Researcher: The target is a HicA family toxin from a bacterial type II toxin-antitoxin system: MAKIPAFSSKDLEKALHNLGFTVDKSKGKGGHYKAKCPAEIVLQPGQKSFIIIPHTKEIYENLRNKILKEVKNFRFTEEQFLEALKK

The starting design is a nanobody, numbered sequentially rather than by an antibody scheme: QVQLQESGGGLVQAGGSLRLSCAASGNLNSNNTMGWYRQAPGKEREFVASINSEDDIFYADSVKGRFTISRDNAKNTVYLQMNSLKPEDTAVYYCAVFLYTFGGRLRIHNYWGQGTQVTVSS

Predicted complex (target, then binder):
């Protein structure tokens, strides 16, 4: 299984857009952007409807793995995320 | 177009078991997710279980340990084995197929079955 490549917060934003998330760049506490999941995804009760896009220059391996796990929790495959990163 | 046909619903006593099946036909691609959702009267449809094209399996917290999803890719059929059923599992159960295509961005195409009633009596 291929290792997730390094990506920036900008790469992540584009990848989530390519997966159908809607990125909300409105200011809030902490300055993080939220990417709301596609409407087609039916969530379980209590599941948050968004992924946080970190405002950091560097996304280290531990955070990249956490982000992949979050994307998979919206029932996307690793391959779909990798494809979205390439676009 | 994708057509979905559920079967296996019915009336069962609490603690009992049912097995739901859903056969998909039409233009499927290999990049799909099959799943089960349910809707009780007066409530929103909620996620129950899914299996994606990498065979990752996801369950709602309320059914973990009791329900098992599986699929037969040769038959384009998804199953839901429901054990230890409770009255709160009573709902119309819907099969869904989500097809994923790329044409600039990922597009999700949702197809839903007509639903099968599951009723769990005390």
């Amino acid at each position: 299984m291929a290792k997730i490549p390094a990506f920036s917060s900008k790469d992540l934003e584009k990848a989530l857009h390519n997966l159908g998330f809607t990125v909300d760049k409105s200011k809030g506490k902490g300055g993080h952007y939220k990417a709301k999941c596609p409407a087609e995804i039916v969530l379980q009760p209590g599941q948050k409807s968004f992924i946080i896009i970190p405002h950091t220059k560097e996304i280290y391996e531990n955070l990249r793995n956490k982000i992949l796990k979050e994307v998979k929790n919206f029932r996307f495959t690793e391959e779909q995320f990798l494809e979205a990163l390439k676009k | 177009q994708v057509q979905l046909q559920e079967s296996g619903g019915g009336l069962v006593q609490a603690g009992g078991s049912l097995r739901l099946s859903c056969a998909a036909s039409g233009n499927l691609n290999s990049n799909n997710t099959m799943g089960w959702y349910r809707q009780a009267p007066g409530k929103e449809r909620e996620f129950v279980a899914s299996i994606n094209s990498e065979d990752d399996i996801f369950y709602a917290d309320s059914v973990k340990g009791r329900f098992t999803i599986s699929r037969d890719n040769a038959k384009n059929t998804v199953y839901l084995q429901m054990n230890s059923l409770k009255p709160e599992d009573t709902a119309v159960y819907y099969c869904a197929v989500f097809l994923y295509t790329f044409g600039g961005r990922l597009r999700i195409h949702n197809y839903w079955g007509q639903g099968t009633q599951v009723t769990v009596s005390s």

How does it sit on the toxin?

Modeller: Its placement is too uncertain to describe. All the structures and effects we discuss are computed, and none has been checked by experiment.

Researcher: Round one changes the binder's aspartate 56 to glutamate, in CDR2. What happens?

Modeller: It ranks about the same, so the starting design remains the reference. The side chain gains length and keeps its charge, but the pose stays unresolved.

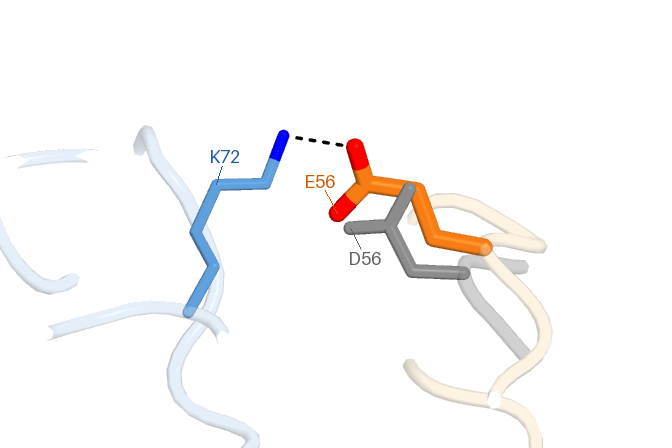
Aspartate 56 to glutamate with target Lys72, showing the old side chain in gray, the new in orange and the target in blue. Only one of the repeated predictions is pictured each time, with dashes for its possible hydrogen bonds; the text follows the consensus of the predictions, so the two can differ.

Researcher: And phenylalanine 58 to glutamate, also in CDR2?

Modeller: That is predicted to impair binding. An aromatic ring gives way to an acid, though without a reliable pose I cannot say what it loses.

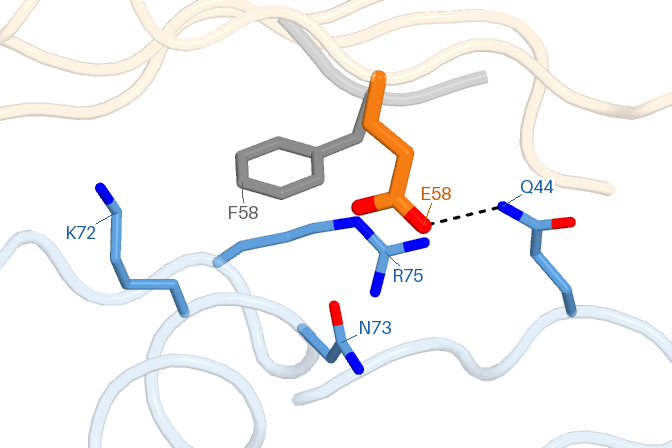
Phenylalanine 58 to glutamate, with target Gln44, Lys72, Asn73 and Arg75.

Researcher: What about isoleucine 108 to valine, in CDR3?

Modeller: It ranks worse. Valine is one carbon smaller, but no dependable contacts explain the drop.

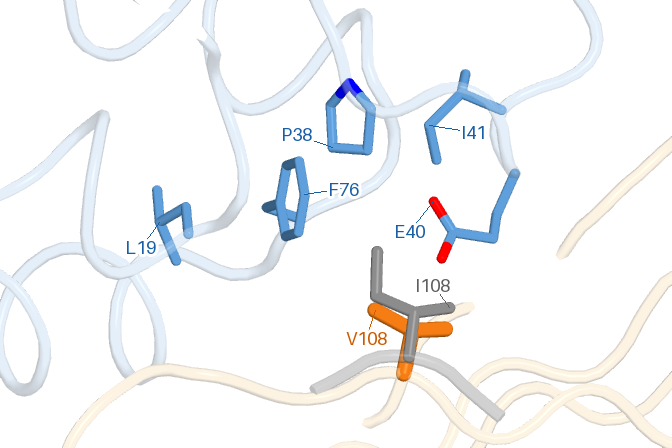
Isoleucine 108 to valine, with target Pro38, Ile41 and Phe76.

Researcher: Phenylalanine 102 to tyrosine, in the same loop?

Modeller: Predicted binding is essentially unchanged, and the reference stays. The added hydroxyl does not settle the pose.

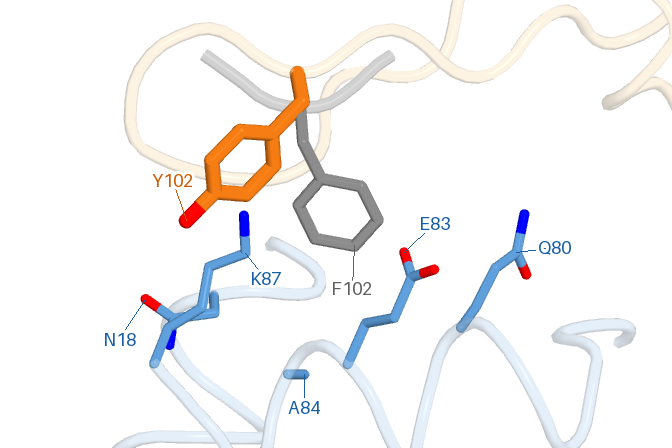
Phenylalanine 102 to tyrosine, with target Asn18, Glu83 and Ala84.

Researcher: How does phenylalanine 58 to isoleucine fare?

Modeller: The variant is expected to be a weaker binder. Its placement is still unclear, but hydrophobicity alone seems insufficient to replace the ring.

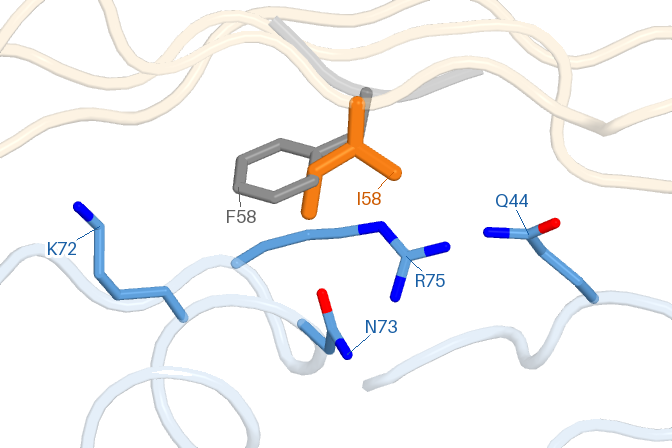
Phenylalanine 58 to isoleucine, with target Lys72, Asn73 and Arg75.

Researcher: This round pairs glutamate 54 to leucine, in CDR2, with leucine 106 to isoleucine, in CDR3.

Modeller: Together they rank worse. One removes a charge and the other moves a branch point; I can neither locate their contacts nor separate their effects.

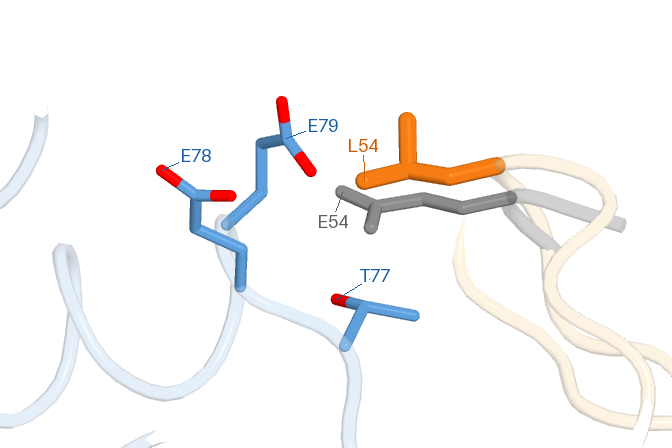
Glutamate 54 to leucine, with target Thr77, Glu78 and Glu79.

Researcher: Asparagine 52 to tyrosine, in CDR2?

Modeller: The mutation is predicted to impair binding. It replaces a small amide with a bulky ring, but the uncertain pose leaves the cause open.

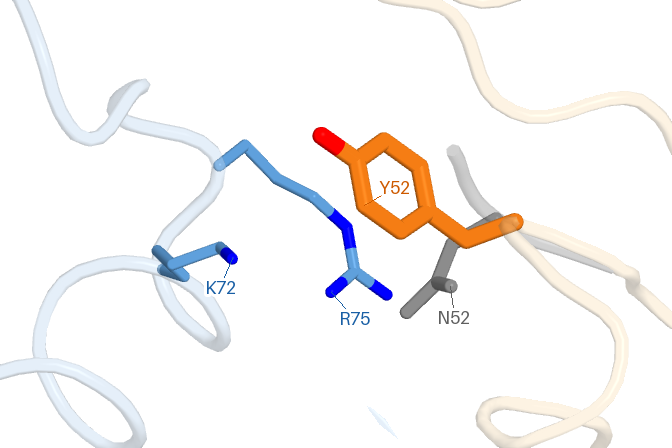
Asparagine 52 to tyrosine, with target Lys72 and Arg75 and the old binder overlaid on the new pose.

Researcher: What does phenylalanine 58 to tyrosine do?

Modeller: It ranks worse, even though the ring is retained. No trustworthy structure shows why the hydroxyl is unwelcome.

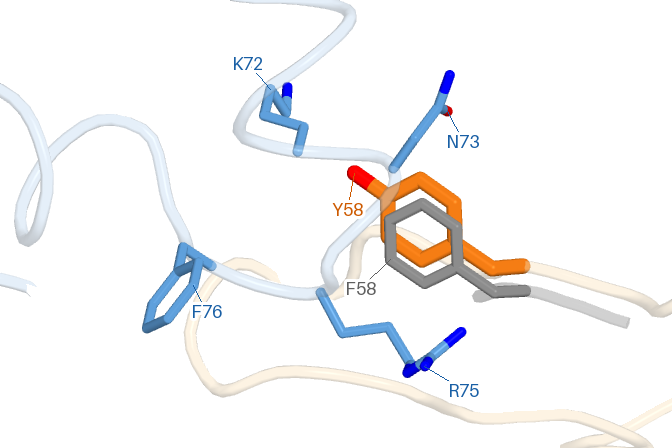
Phenylalanine 58 to tyrosine, with target Lys72, Arg75 and Phe76.

Researcher: And phenylalanine 58 to arginine?

Modeller: A weaker binder is expected, again without a settled pose. Neither charge suits this position, which suggests a preference for phenylalanine itself.

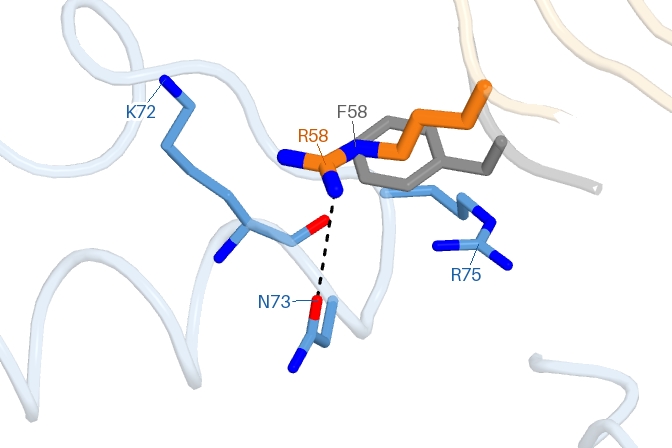
Phenylalanine 58 to arginine, with target Lys72, Asn73 and Arg75.

Researcher: Suppose aspartate 56 to glutamate comes with asparagine 110 to glutamine, in CDR3.

Modeller: The pair is predicted to improve binding and becomes the reference. A pose now emerges: the binder's Glu56 forms a salt bridge with target Lys72, and its Gln110 rests against target Glu40. Both side chains reach farther than before. Since Glu56 alone made no difference, Gln110 probably matters, by itself or in partnership.

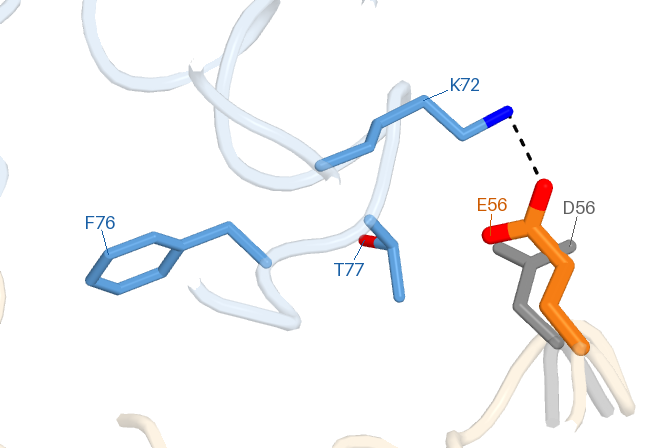
Aspartate 56 to glutamate, with target Lys72, Phe76 and Thr77.

Researcher: From there, arginine 105 to glutamate, in CDR3?

Modeller: It ranks far worse. Arg105 lies against the target's Asn18, and with glutamate the pose becomes unreliable. Arginine's reach or positive charge may help hold the loop there.

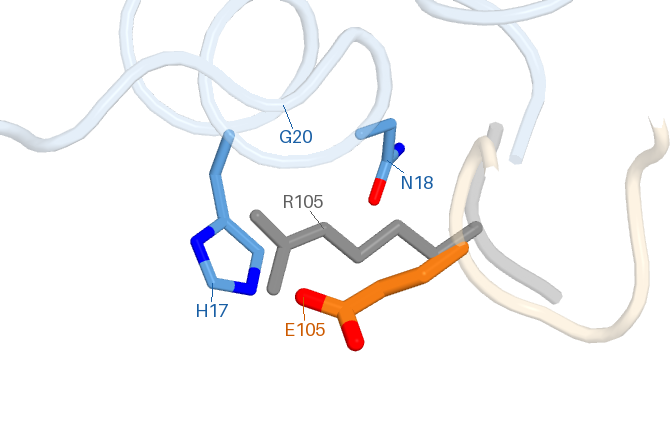
Arginine 105 to glutamate, with target His17, Asn18 and Gly20.

Researcher: Phenylalanine 102 to tryptophan?

Modeller: This is expected to be a much stronger binder, and it is the new reference. Phenylalanine touches the target's helical residues Glu83 and Ala84; tryptophan keeps those and adds Asn18, Gln80 and Lys87. Its double ring plausibly spans the neighbouring helices as a single ring cannot. The binder's framework also engages: Glu46 meets target Pro45, Ala60 meets target Gln44, and Phe47 makes a backbone hydrogen bond with target Leu43.

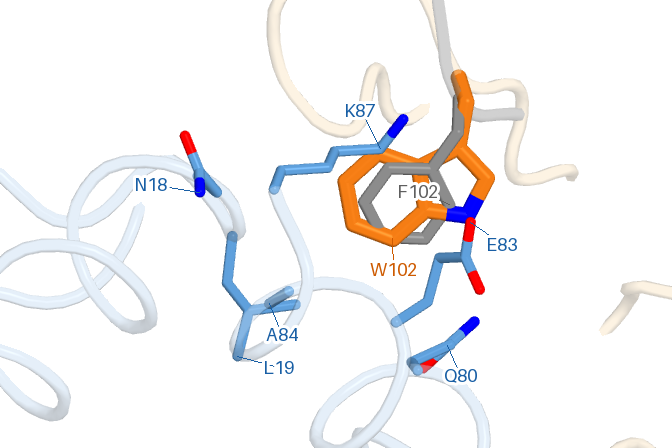
Phenylalanine 102 to tryptophan, with target Asn18, Gln80, Glu83, Ala84 and Lys87.

Researcher: What about glutamate 54 to aspartate, with phenylalanine 98 to isoleucine in CDR3?

Modeller: That combination ranks worse. The shorter Asp54 still touches target Thr77 and stays near the like charge of Glu79, but loses the hydrogen bond to that residue's backbone. Phe98 grazes target Glu40, whereas Ile98 has no stable partner. The binder's Gln110 gains a bond to the Glu40 backbone, but its Phe47 loses the bond to Leu43 and its Trp112 leaves target Val42. Either mutation could be responsible.

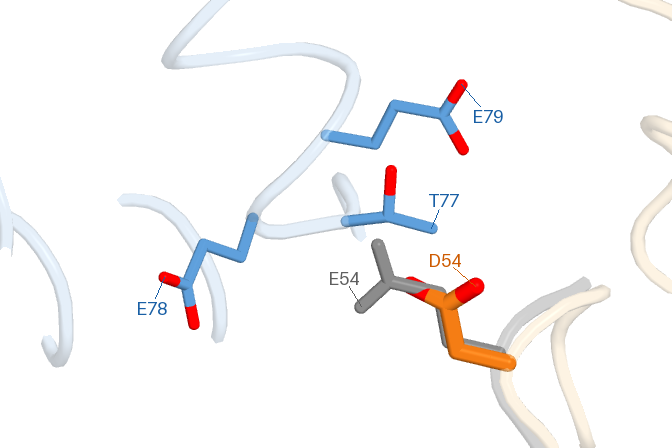
Glutamate 54 to aspartate, with target Thr77, Glu78 and Glu79.

Researcher: Leucine 106 to glutamine?

Modeller: Binding is predicted to be severely impaired. Leu106 nestles against the target's Leu19, Phe76 and Gln80, and bonds backbone to backbone with Asn18. With glutamine the pose is no longer dependable, probably because a polar amide suits this largely hydrophobic patch poorly.

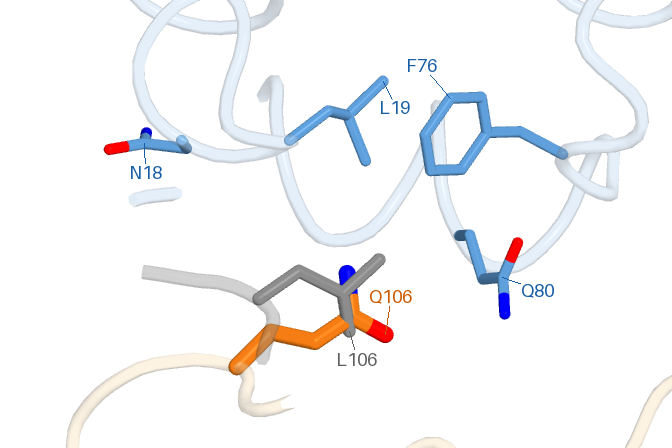
Leucine 106 to glutamine, with target Asn18, Leu19, Phe76 and Gln80 and the variant overlaid on the earlier pose.

Researcher: And phenylalanine 98 to leucine?

Modeller: It ranks better and takes over as the reference. The light touch on target Glu40 becomes light contact with Ile41 and Arg75. The binder's Tyr100 and Gln110 gain hydrogen bonds to the target backbone at Arg75 and Glu40 respectively, while its Phe58 leaves Arg75. Leucine's particular shape may let its neighbours settle, since smaller size brought no gain in the isoleucine pair.

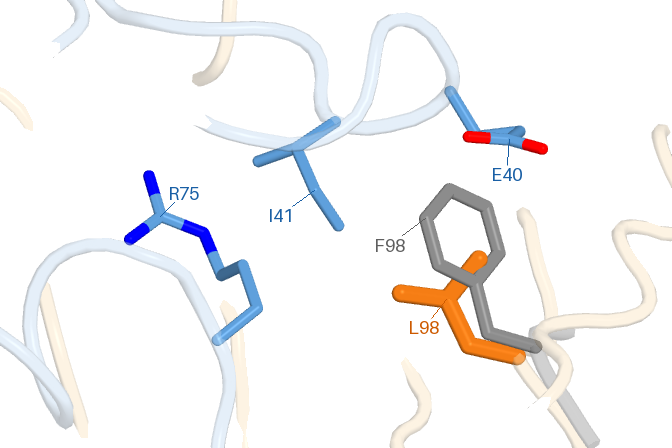
Phenylalanine 98 to leucine, with target Glu40, Ile41 and Arg75.

Researcher: How about phenylalanine 58 to leucine with leucine 106 to glutamate?

Modeller: The result is expected to be a far weaker binder. Position 58 moves from target Lys72 to Asn73, and Glu106 keeps none of leucine's contacts. The binder's Asn31 and Thr33 pick up bonds to target Gln80 and Arg75, but its framework lets go of Leu43 and Pro45. A charge seems ill suited to the hydrophobic patch, though both mutations may contribute.

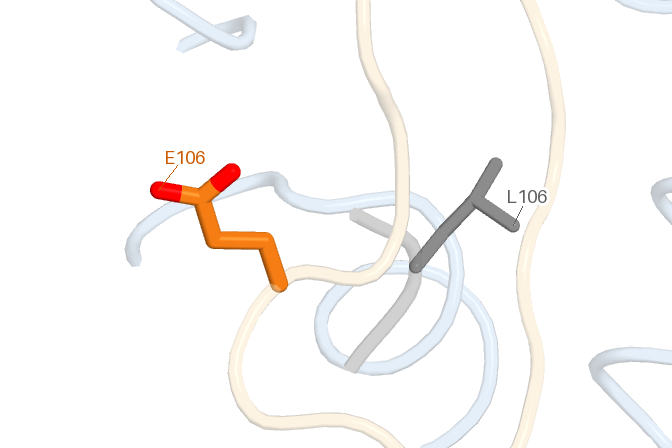
Leucine 106 to glutamate, with the old binder overlaid on the new pose and no target residue near enough to draw.

Researcher: Serine 50 to leucine, in CDR2?

Modeller: It ranks much worse. Serine only brushes target Arg75, while leucine presses against it. The binder's Glu54 gains a bond to the target's Glu78 backbone, but its Glu46 and Phe47 lose Pro45 and Leu43. The closer local contact apparently comes with a shift that costs the framework its hold.

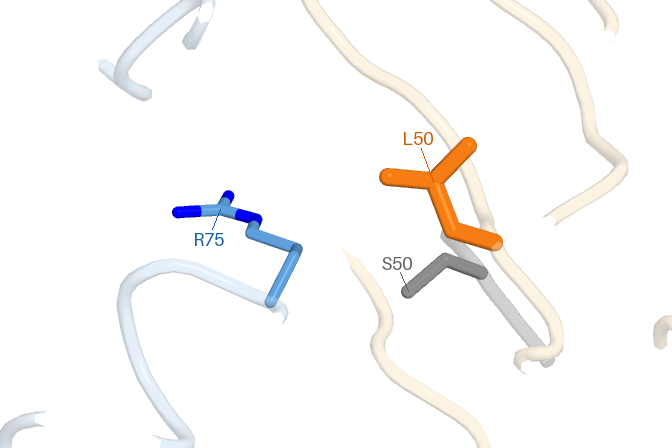
Serine 50 to leucine, with target Arg75.

Researcher: Serine 50 to alanine, together with isoleucine 108 to valine?

Modeller: These are predicted to impair binding greatly. Ala50 skims target Arg75 as serine does, but Val108 loses isoleucine's packing against target Ile41 and Phe76. The framework again releases Leu43 and Pro45, despite new contacts with target Gln44, Arg75 and Glu78. Valine may be too short, consistent with its earlier result, though alanine's share is unknown.

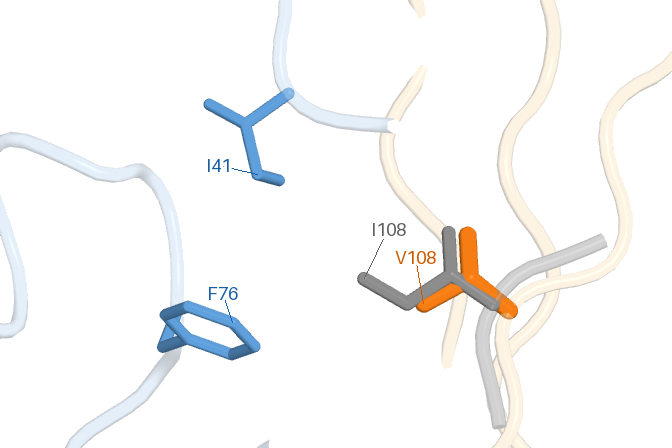
Isoleucine 108 to valine, with target Ile41 and Phe76.

Researcher: What does leucine 106 to isoleucine do on its own?

Modeller: It is expected to be a stronger binder and becomes the reference. Ile106 keeps the backbone bond with target Asn18 and the packing on Leu19, Phe76 and Gln80, while the binder's Gln110 loses its bond to Glu40. These contacts do not explain the gain. The mutation's earlier showing, paired with Leu54 in the starting design, evidently did not reflect its effect here.

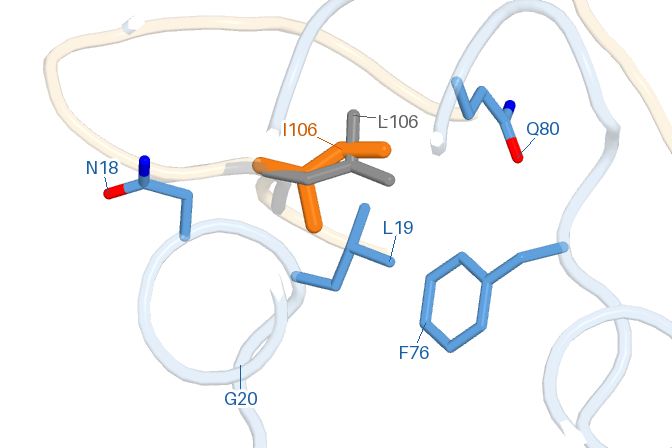
Leucine 106 to isoleucine, with target Asn18, Leu19, Phe76 and Gln80.

Researcher: Which design comes out best overall?

Modeller: The one carrying Glu56, Leu98, Trp102, Ile106 and Gln110. It ranks far better than the start and has a confidently predicted interface.

Its sequence is: QVQLQESGGGLVQAGGSLRLSCAASGNLNSNNTMGWYRQAPGKEREFVASINSEDEIFYADSVKGRFTISRDNAKNTVYLQMNSLKPEDTAVYYCAVLLYTWGGRIRIHQYWGQGTQVTVSS

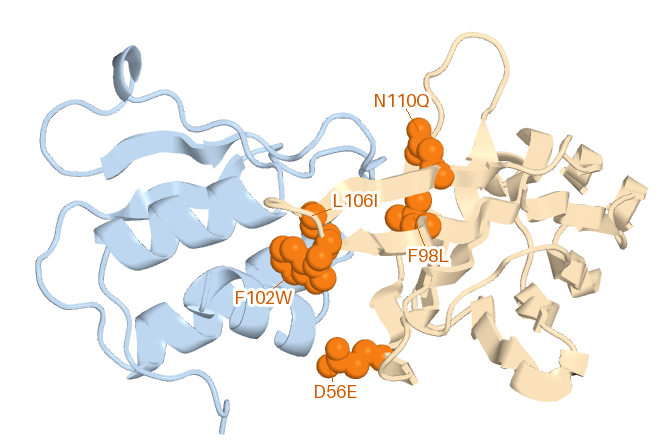
The whole final complex, with the target pale blue, the binder pale orange and side chains that differ from the start as orange spheres.

Researcher: So what does this target want from a binder?

Modeller: The predictions favor a CDR3 that covers the hydrophobic surface around target Leu19 and Phe76. That means tryptophan at 102 across the helices, isoleucine at 106 and 108, leucine at 98, and Tyr100 bonding to the target's Arg75 backbone. Arg105 bonds to the target backbone at His17 and Phe21, and Gln110 lies against Glu40.

In CDR2, they favor Glu56 and Phe58 against target Lys72, Asn52 and Glu54 beside target Thr77, and serine at 50. The framework, especially Glu46 and Phe47, should keep hold of the target loop from Val42 to Pro45.

They disfavor polar or charged side chains at 106, an acid at 105, bulk at 50 or 52, shortening 108, and every replacement tried at 58. A new local contact is a poor trade when the framework loses its grip on that loop.